Q: What is the starting design, and how does it sit on its target?
Target: MNLSKQFELLVGELYKRKGYRVELNKILRGKSGARHEFDGYCTKGKKVLAFEAKYSYLPISLDDFSRFLMAVDDCKIEEAHMVTNSYFSENILSLALRYRIKLIDGNILRKELIKYNLDSFIAKNDSPFSYFAKIFLDSLDRSKTLSKILIPSNQILHLKLDSIDLTKKLEI
Starting binder: SKKEIRKEVKEEAKEGIEETIKLLKENRGDKKLVLFYLGEIAILLQQLNDIKKKGDLSESDLKFMEEAVEFSREELKKVEQ

Predicted structure:
């Protein structure tokens, strides 16, 4: 199972624990006649919520946000969440507020997973959620540069930490 | 303003790192969970590094980042043993 699918399942489970009925990969036809696929379509009584779940090592792009916003508008979705393990680019933050798209970055998501006991579930059970370190490895393995080399998750974290520039600009 | 947004994002990322470090320390016996928390710290550090590139970090913010990187390196070495 690929990383994006594993992440969608995790986010789907989070919304189930919040009390929603969740349909994954839901196709709706918008008012334009176009078909839109939502990673999650969630219902609780009369409430309807759609989510997009984006697993990434990069900040979420404006293109990804805009595609989701267009689908939400065309399908007249009243509550919409964009969920990532990563973070949103600066350009998205003000747009999401204006268009009432709820942004759930990795920091918020971690708190939600803890609140609903899904971080423990990932760690303690052999399920799609227990292989978070493998998620990093699988993402790295998709790179053509590294696809032929097995890199343990520890080495992936090393590479990320080594890439962070700690040179101080403010000493001037 | 964008500068005010960056300040709020910065403080939330720093708080997230601190919270995640506490959770990591509480769960050192579970290698998979420690790696999960290290991954989260790495993402938050990358977010702070993006803010640094725009010149919006104080000297204390840079020291906080340096300390978090050192903590993460030490914890990663422990998991590798």
């Amino acid at each position: 199972m690929n990383l994006s699918k594993q992440f969608e399942l995790l986010v789907g489970e989070l919304y189930k624990r919040k009390g929603y009925r969740v349909e994954l990969n839901k196709i709706l036809r918008g008012k334009s006649g176009a078909r839109h696929e939502f990673d999650g379509y969630c219902t609780k009584g009369k409430k309807v919520l759609a989510f997009e779940a984006k697993y990434s090592y990069l900040p979420i792009s404006l293109d990804d946000f805009s595609r989701f916003l267009m689908a939400v508008d065309d399908c007249k979705i009243e509550e919409a969440h964009m969920v990532t393990n990563s973070y949103f680019s600066e350009n998205i933050l003000s747009l999401a507020l204006r268009y009432r798209i709820k942004l759930i970055d990795g920091n918020i998501l971690r708190k939600e997973l803890i609140k609903y006991n899904l971080d423990s579930f990932i760690a303690k059970n052999d399920s799609p959620f227990s292989y978070f370190a493998k998620i990093f490895l699988d993402s790295l393995d998709r790179s053509k540069t590294l696809s032929k080399i097995l890199i343990p998750s520890n080495q992936i974290l090393h590479l990320k930490l080594d890439s962070i520039d700690l040179t101080k600009k403010l000493e001037i | 303003s964008k500068k005010e947004i960056r300040k709020e994002v910065k403080e939330e990322a720093k708080e997230g790192i601190e919270e995640t470090i506490k959770l990591l320390k509480e769960n050192r016996g579970d290698k998979k969970l420690v790696l999960f928390y290290l991954g989260e710290i790495a993402i938050l550090l990358q977010q702070l590094n993006d803010i640094k590139k725009k010149g919006d970090l104080s000297e204390s913010d840079l020291k906080f980042m340096e300390e978090a990187v050192e903590f993460s390196r030490e914890e990663l070495k422990k998991v590798e043993q």

A: The target is a restriction endonuclease type IV Mrr domain-containing protein from a Candidatus Aenigmatarchaeota archaeon, possibly a single domain of it. Structures and binding effects here are all computed from models, not measured.

The binder has 81 residues in three helices. Helix 1 forms salt bridges with target E90, R110 and K111. Helix 2 lies against target Y87, D119 and A123, and joins helix 3 in contacting the target's stretch from N154 to K168. This design begins as the current lead, and all mutations are in the binder.

Q: E12 has a backbone hydrogen bond to target N107, which A13 grazes. K52 forms a salt bridge with target D165 and a hydrogen bond to the backbone of T167. How well does E12L/A13V/K52E bind?

A: Far less well, by prediction, and the model cannot place it reliably. K52E would set an acid beside target D165, so repulsion is plausible, but the three mutations cannot be separated.

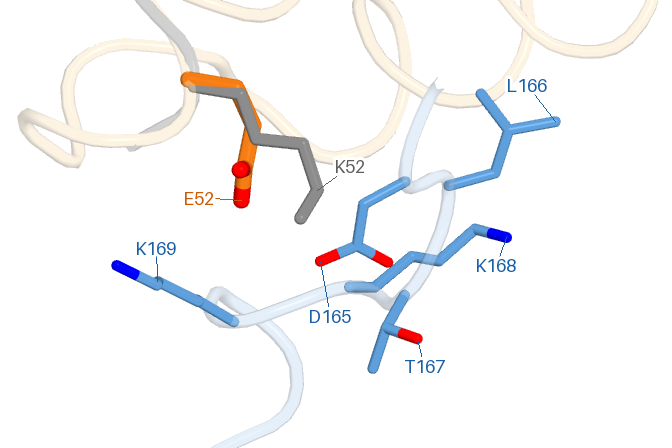
K52E overlaid on the lead's pose near target D165 and T167, with the old side chain gray, the new one orange and target residues blue. Each close-up shows one of several predicted models, with close polar atoms joined by dashes; only those that persist from model to model count as bonds in the text.

Q: Is A13P, at that same light contact with target N107, an improvement?

A: No, it is predicted to be a large step backward, with no dependable pose. Proline lacks the backbone NH that a helix needs, so it may distort helix 1.

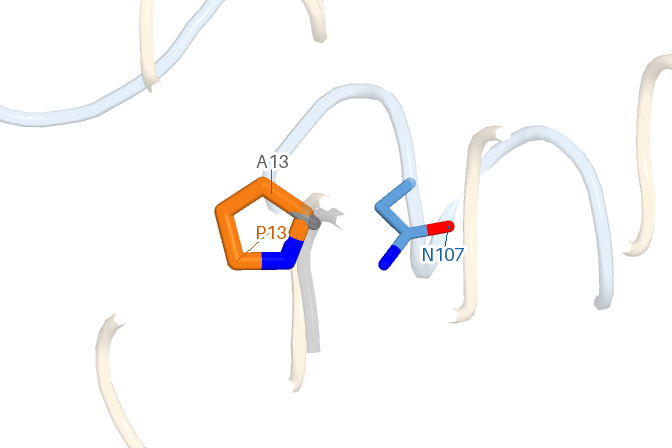
A13P overlaid on the lead's pose beside target N107.

Q: E40 rests against target R110. Could E40Q strengthen predicted binding?

A: No, it is expected to weaken binding sharply, and the placement becomes uncertain. Glutamine keeps the shape but drops the charge, which suggests that an acid matters near this arginine even without a modelled salt bridge.

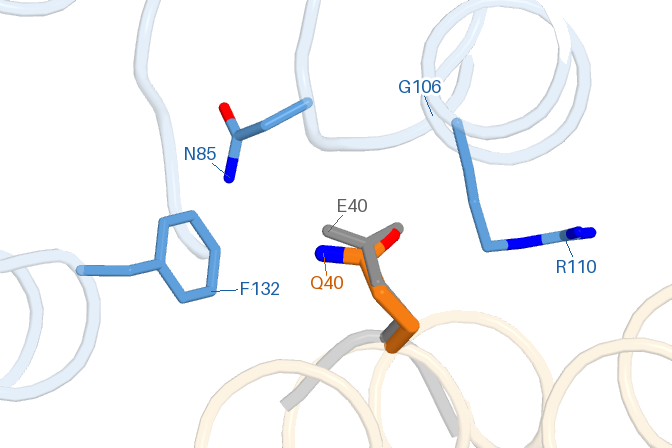
E40Q overlaid on the lead's pose among target N85, G106, R110 and F132.

Q: Y37 hydrogen-bonds to target D119. Is Y37L predicted to be the better binder?

A: No, it is predicted to be worse, and no trustworthy pose emerges. Leucine has neither the hydroxyl nor the aromatic ring, and either loss could matter.

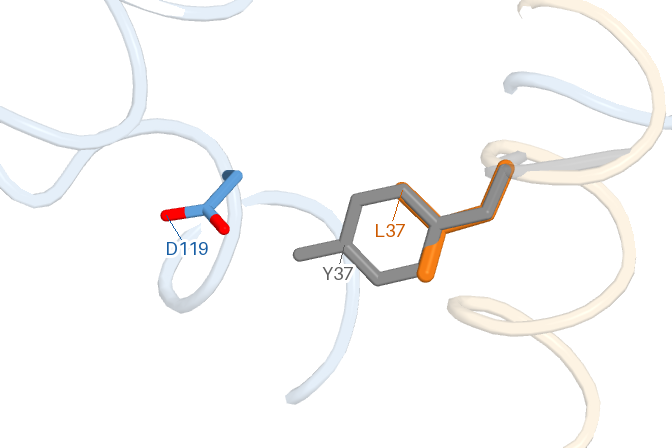
Y37L overlaid on the lead's pose beside target D119.

Q: Besides Y37's bond to target D119, R73 has a salt bridge with target D162, and L76 lies against target N154, L157 and H158. How does Y37S/R73Y/L76M affect recognition?

A: Predicted recognition suffers badly, and the model finds no clear arrangement. Serine is probably too short to replace tyrosine, and R73Y removes a charge pair, though each mutation's share is unknown.

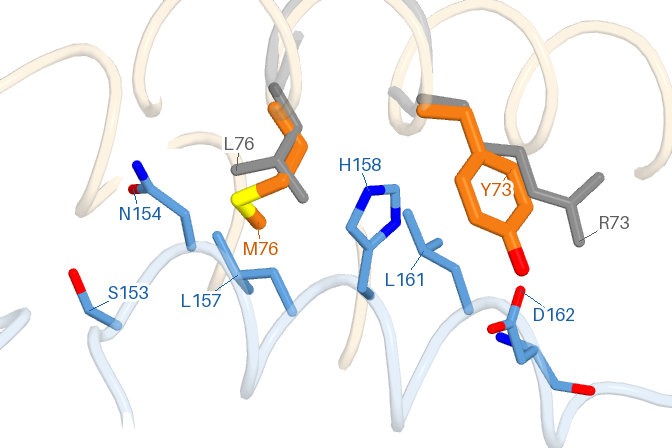
R73Y/L76M overlaid on the lead's pose near target N154, L157, H158 and D162.

Q: Q47 sits against target Y87. How well does Q47N bind?

A: It is expected to bind much less well, with its position unresolved. Asparagine keeps the amide but is one carbon shorter, so reaching the tyrosine may be what counts.

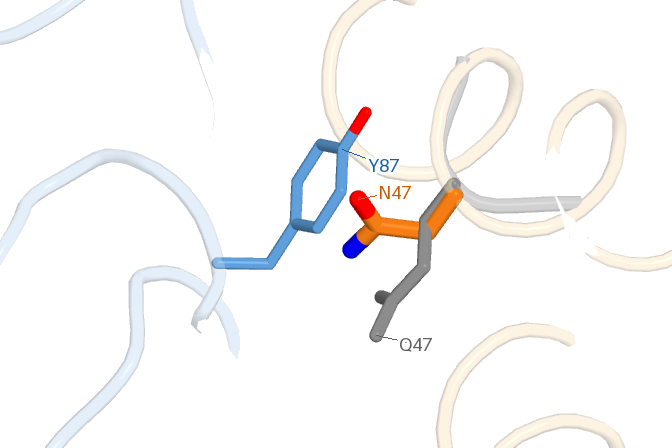
Q47N overlaid on the lead's pose beside target Y87.

Q: I5 brushes target L93, L35 brushes target A133 and N154, and L38 leans on target L157. Does I5S/L35M/L38K improve on the current lead?

A: No, the prediction is a major setback, without a reliable pose. Serine and lysine replace hydrophobic side chains, which could disturb the interface or the binder's own fold.

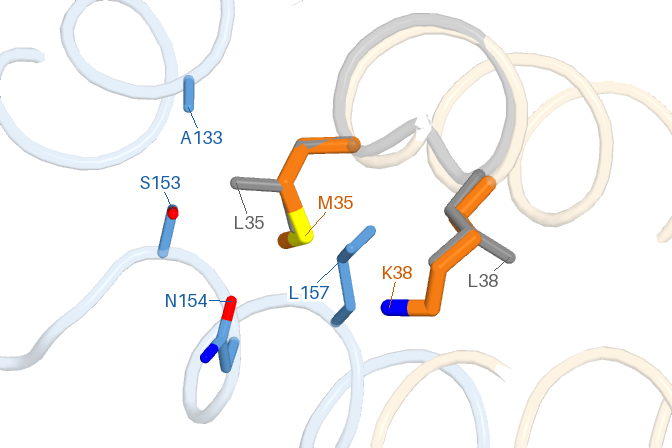
L35M/L38K overlaid on the lead's pose near target A133, N154 and L157.

Q: Y37 bonds to target D119, A42 touches target K160, and I43 sits on target S86 and Y87. Could Y37F/A42I/I43V boost predicted binding?

A: No, it is predicted to reduce binding greatly, and the docking is uncertain. Losing the hydroxyl at 37, crowding at 42 and thinner contact at 43 are all possible causes.

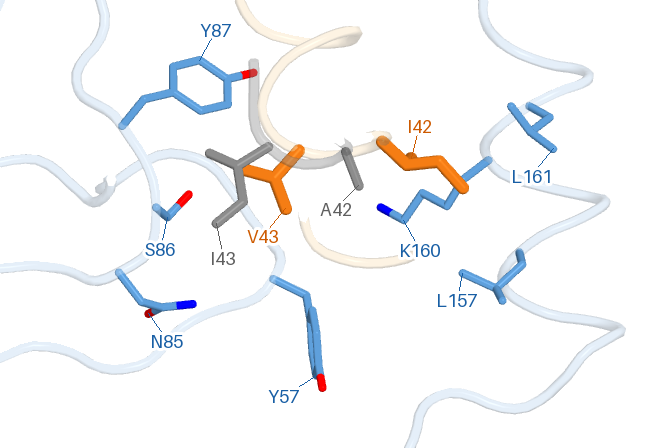
A42I/I43V with target S86, Y87, L157 and K160.

Q: G16 only skims target N107 and R110. Is G16A predicted to bind better?

A: No, it is predicted to bind worse. The new methyl meets target N107, but the binder shifts, and E12 and L44 lose their contacts with that residue. Alanine usually suits a helix, yet there may be too little room here.

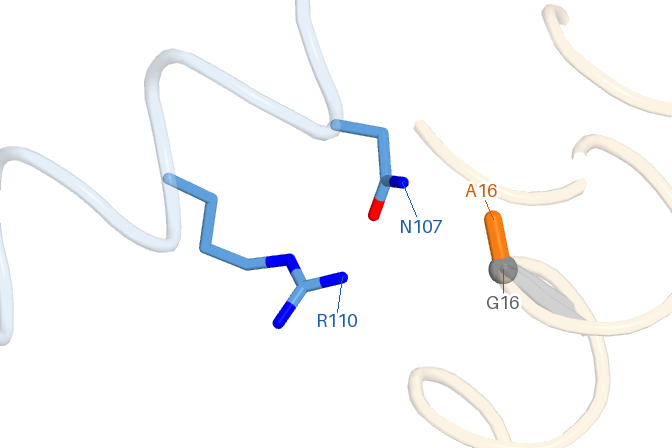
G16A beside target N107 and R110.

Q: F36 lightly touches target L113 and D119, A42 meets target K160, and Q46 lies on target Y87. What does F36K/A42L/Q46K do to recognition?

A: Recognition is expected to fall steeply, and the model settles on no convincing pose. Lysine at 36 gives up a large hydrophobic surface, and leucine may crowd position 42, but neither is tested alone.

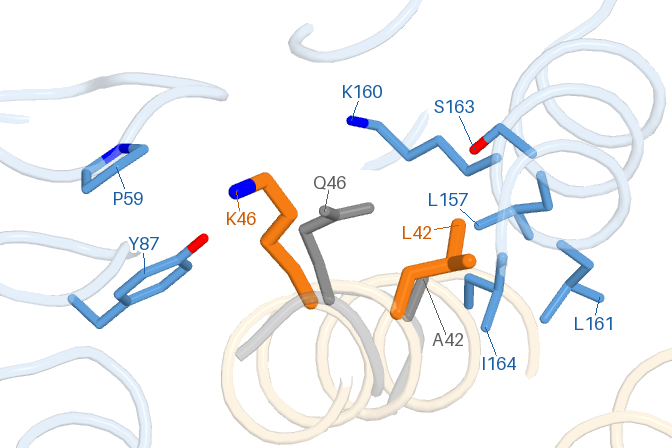
Q46K/A42L overlaid on the lead's pose near target P59, Y87 and K160.

Q: V9 grazes target L93, K32 forms a salt bridge with target D126, and Q46 rests on target Y87. How well does V9I/K32N/Q46R bind?

A: It is predicted to bind better, so this mutant becomes the current lead. I9 still only grazes target L93, N32 hydrogen-bonds to the backbone of target N125, and R46 keeps target Y87 while bonding to S139. The pose shifts: L23 gains target R110, I43 gains target Y57, and L44 leaves target N107. The new hydrogen bonds may help, but no single mutation can take the credit.

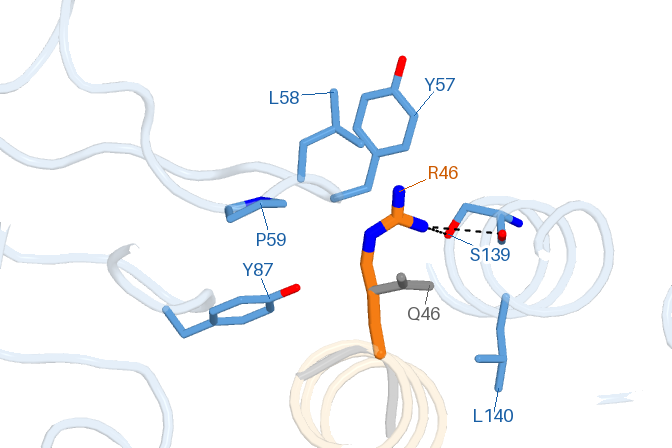
Q46R near target Y57, Y87 and S139, with the old binder laid onto the new pose.

Q: In that lead, E19 forms salt bridges with target R110 and K111, I43 nestles among target Y57, S86, Y87 and F136, and Q47 touches target Y87. Is E19K/I43F/Q47I an improvement?

A: No, it is predicted to be far worse and cannot be placed with confidence. E19K would put a positive charge against basic residues, although either other mutation could also hurt.

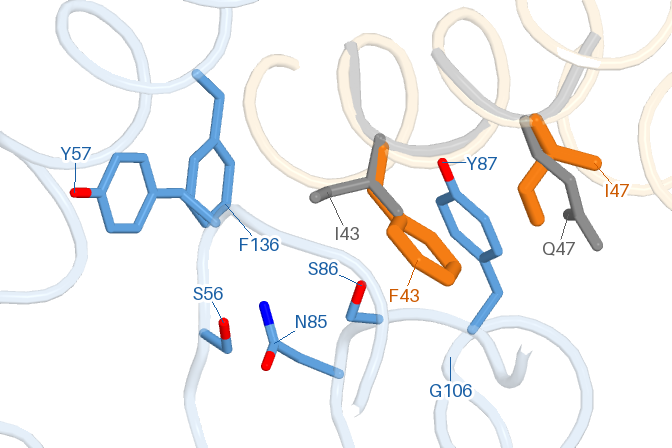
I43F/Q47I overlaid on the lead's pose near target Y57, S86, Y87 and F136.

Q: D30, in a binder loop, touches target A123. Could D30N strengthen predicted binding?

A: Yes, it is expected to, and D30N joins V9I/K32N/Q46R in the current lead. N30 still touches target A123, and Y37 gains contact with target R110. Removing a charge near target D119 and D126 might ease repulsion, but the contacts do not establish the cause.

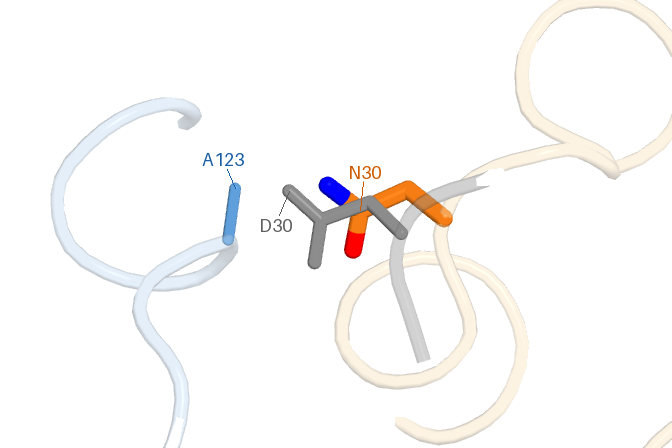
D30N beside target A123.

Q: I43 now contacts target Y57, S86 and Y87, R46 lies on target Y87, and M65 skims target L146. Is I43F/R46Q/M65K predicted to be the better binder?

A: No, it is predicted to be much worse. F43 and Q46 keep those partners and add target F136, while K65 makes no lasting contact. As the binder shifts, L44 regains target N107, but L23 loses target R110 and E66 loses target L150. The larger ring may displace the binder, though losing arginine or methionine could matter as much.

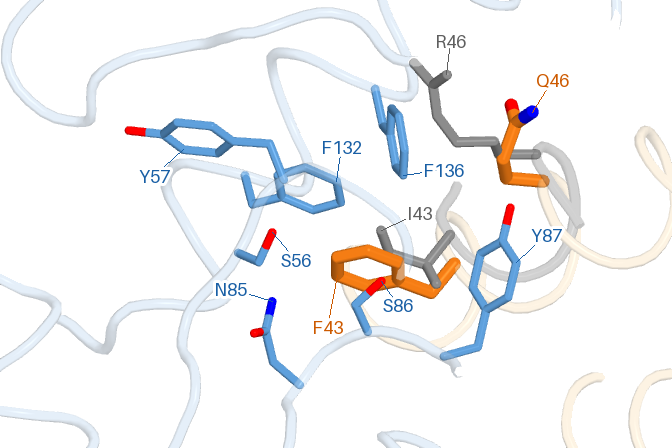
I43F/R46Q among target Y57, S86, Y87 and F136.

Q: I43, R46 and Q47 all touch target Y87. How does I43F/R46G/Q47F affect recognition?

A: Predicted recognition drops sharply, leaving no credible pose. Glycine removes a side chain and can loosen the helix, while the phenylalanines may crowd the patch. Every mutant containing I43F fares badly, but always alongside other mutations.

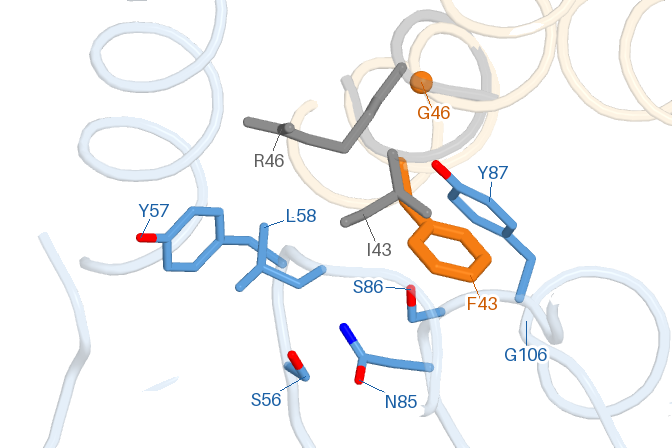
I43F/R46G overlaid on the lead's pose near target Y57, S86 and Y87.

Q: L38 now only brushes target A133 and L137. How well does L38F bind?

A: It is expected to bind about as well as the current lead, which stays. F38 holds no steady contact, and the pose shifts. D50 gains packing against target Y87, while L35, E66 and R73 lose target S130, L150 and D141, respectively. The contacts do not explain why this comes out even.

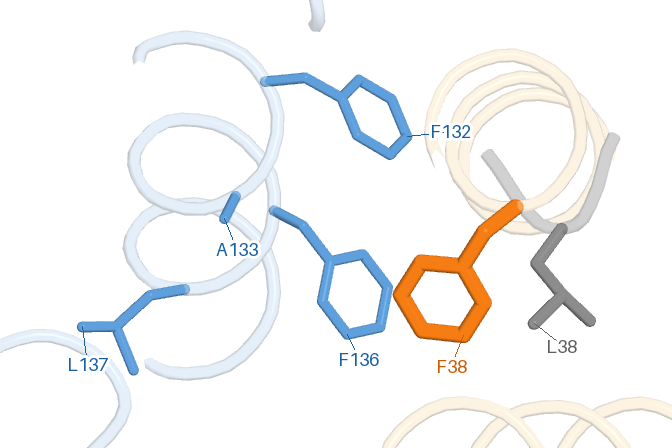
L38F near target F132, A133, F136 and L137.

Q: E66 leans on target L150. Is E66N an improvement?

A: No, it is predicted to be on par and is not carried forward. N66 makes no consistent contact, suggesting that glutamate against this leucine contributes little.

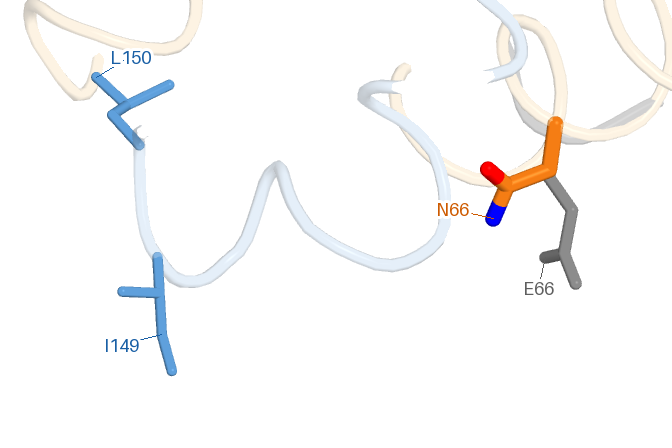
E66N near target I149 and L150.

Q: Which design is best overall?

A: It is V9I/D30N/K32N/Q46R, predicted to bind far better than the starting design, with a confidently modelled interface. Helix 3 now lies along the target between K134 and L150 instead of between N154 and K168.
Final binder: SKKEIRKEIKEEAKEGIEETIKLLKENRGNKNLVLFYLGEIAILLRQLNDIKKKGDLSESDLKFMEEAVEFSREELKKVEQ

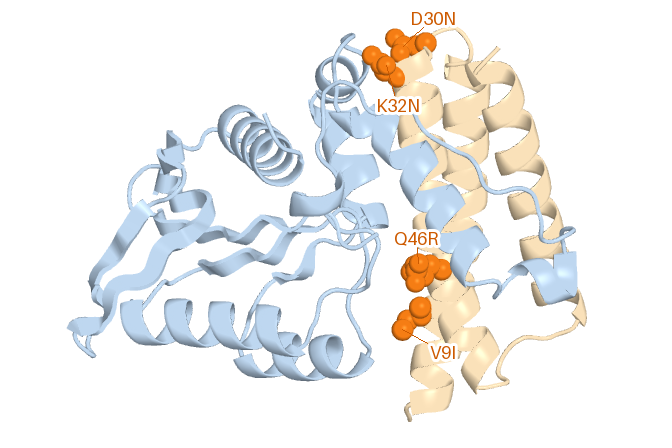
The whole final complex, with the target pale blue, the binder pale orange and side chains that differ from the start as orange spheres.

Q: What does this target want from a binder?

A: The predictions favor acids at binder positions 19 and 40 facing target R110, supported by T20, L23 and Y37. Around target Y87 they favor I43, R46, Q47 and the hydrogen-bonding D50. Near target A123 to N125 they favor neutral asparagines at 30 and 32, though only the benefit at 30 is isolated.

In the final model, hydrophobic L33, L35, F36, A42, V69 and L76 cover a surface that includes target I122, F129, A133, F136, L137 and L146. R6, R73 and E80 add salt bridges to target E90, D141 and K134, respectively. Positions 38 and 66 tolerate phenylalanine and asparagine, respectively, without predicted gain.

The single mutations argue against proline at 13, adding even a methyl at 16, leucine at 37, neutralizing E40 and shortening Q47. More tentatively, the combined mutations argue against reversing the charge at 19, enlarging 42 or 43, and putting lysine into hydrophobic positions.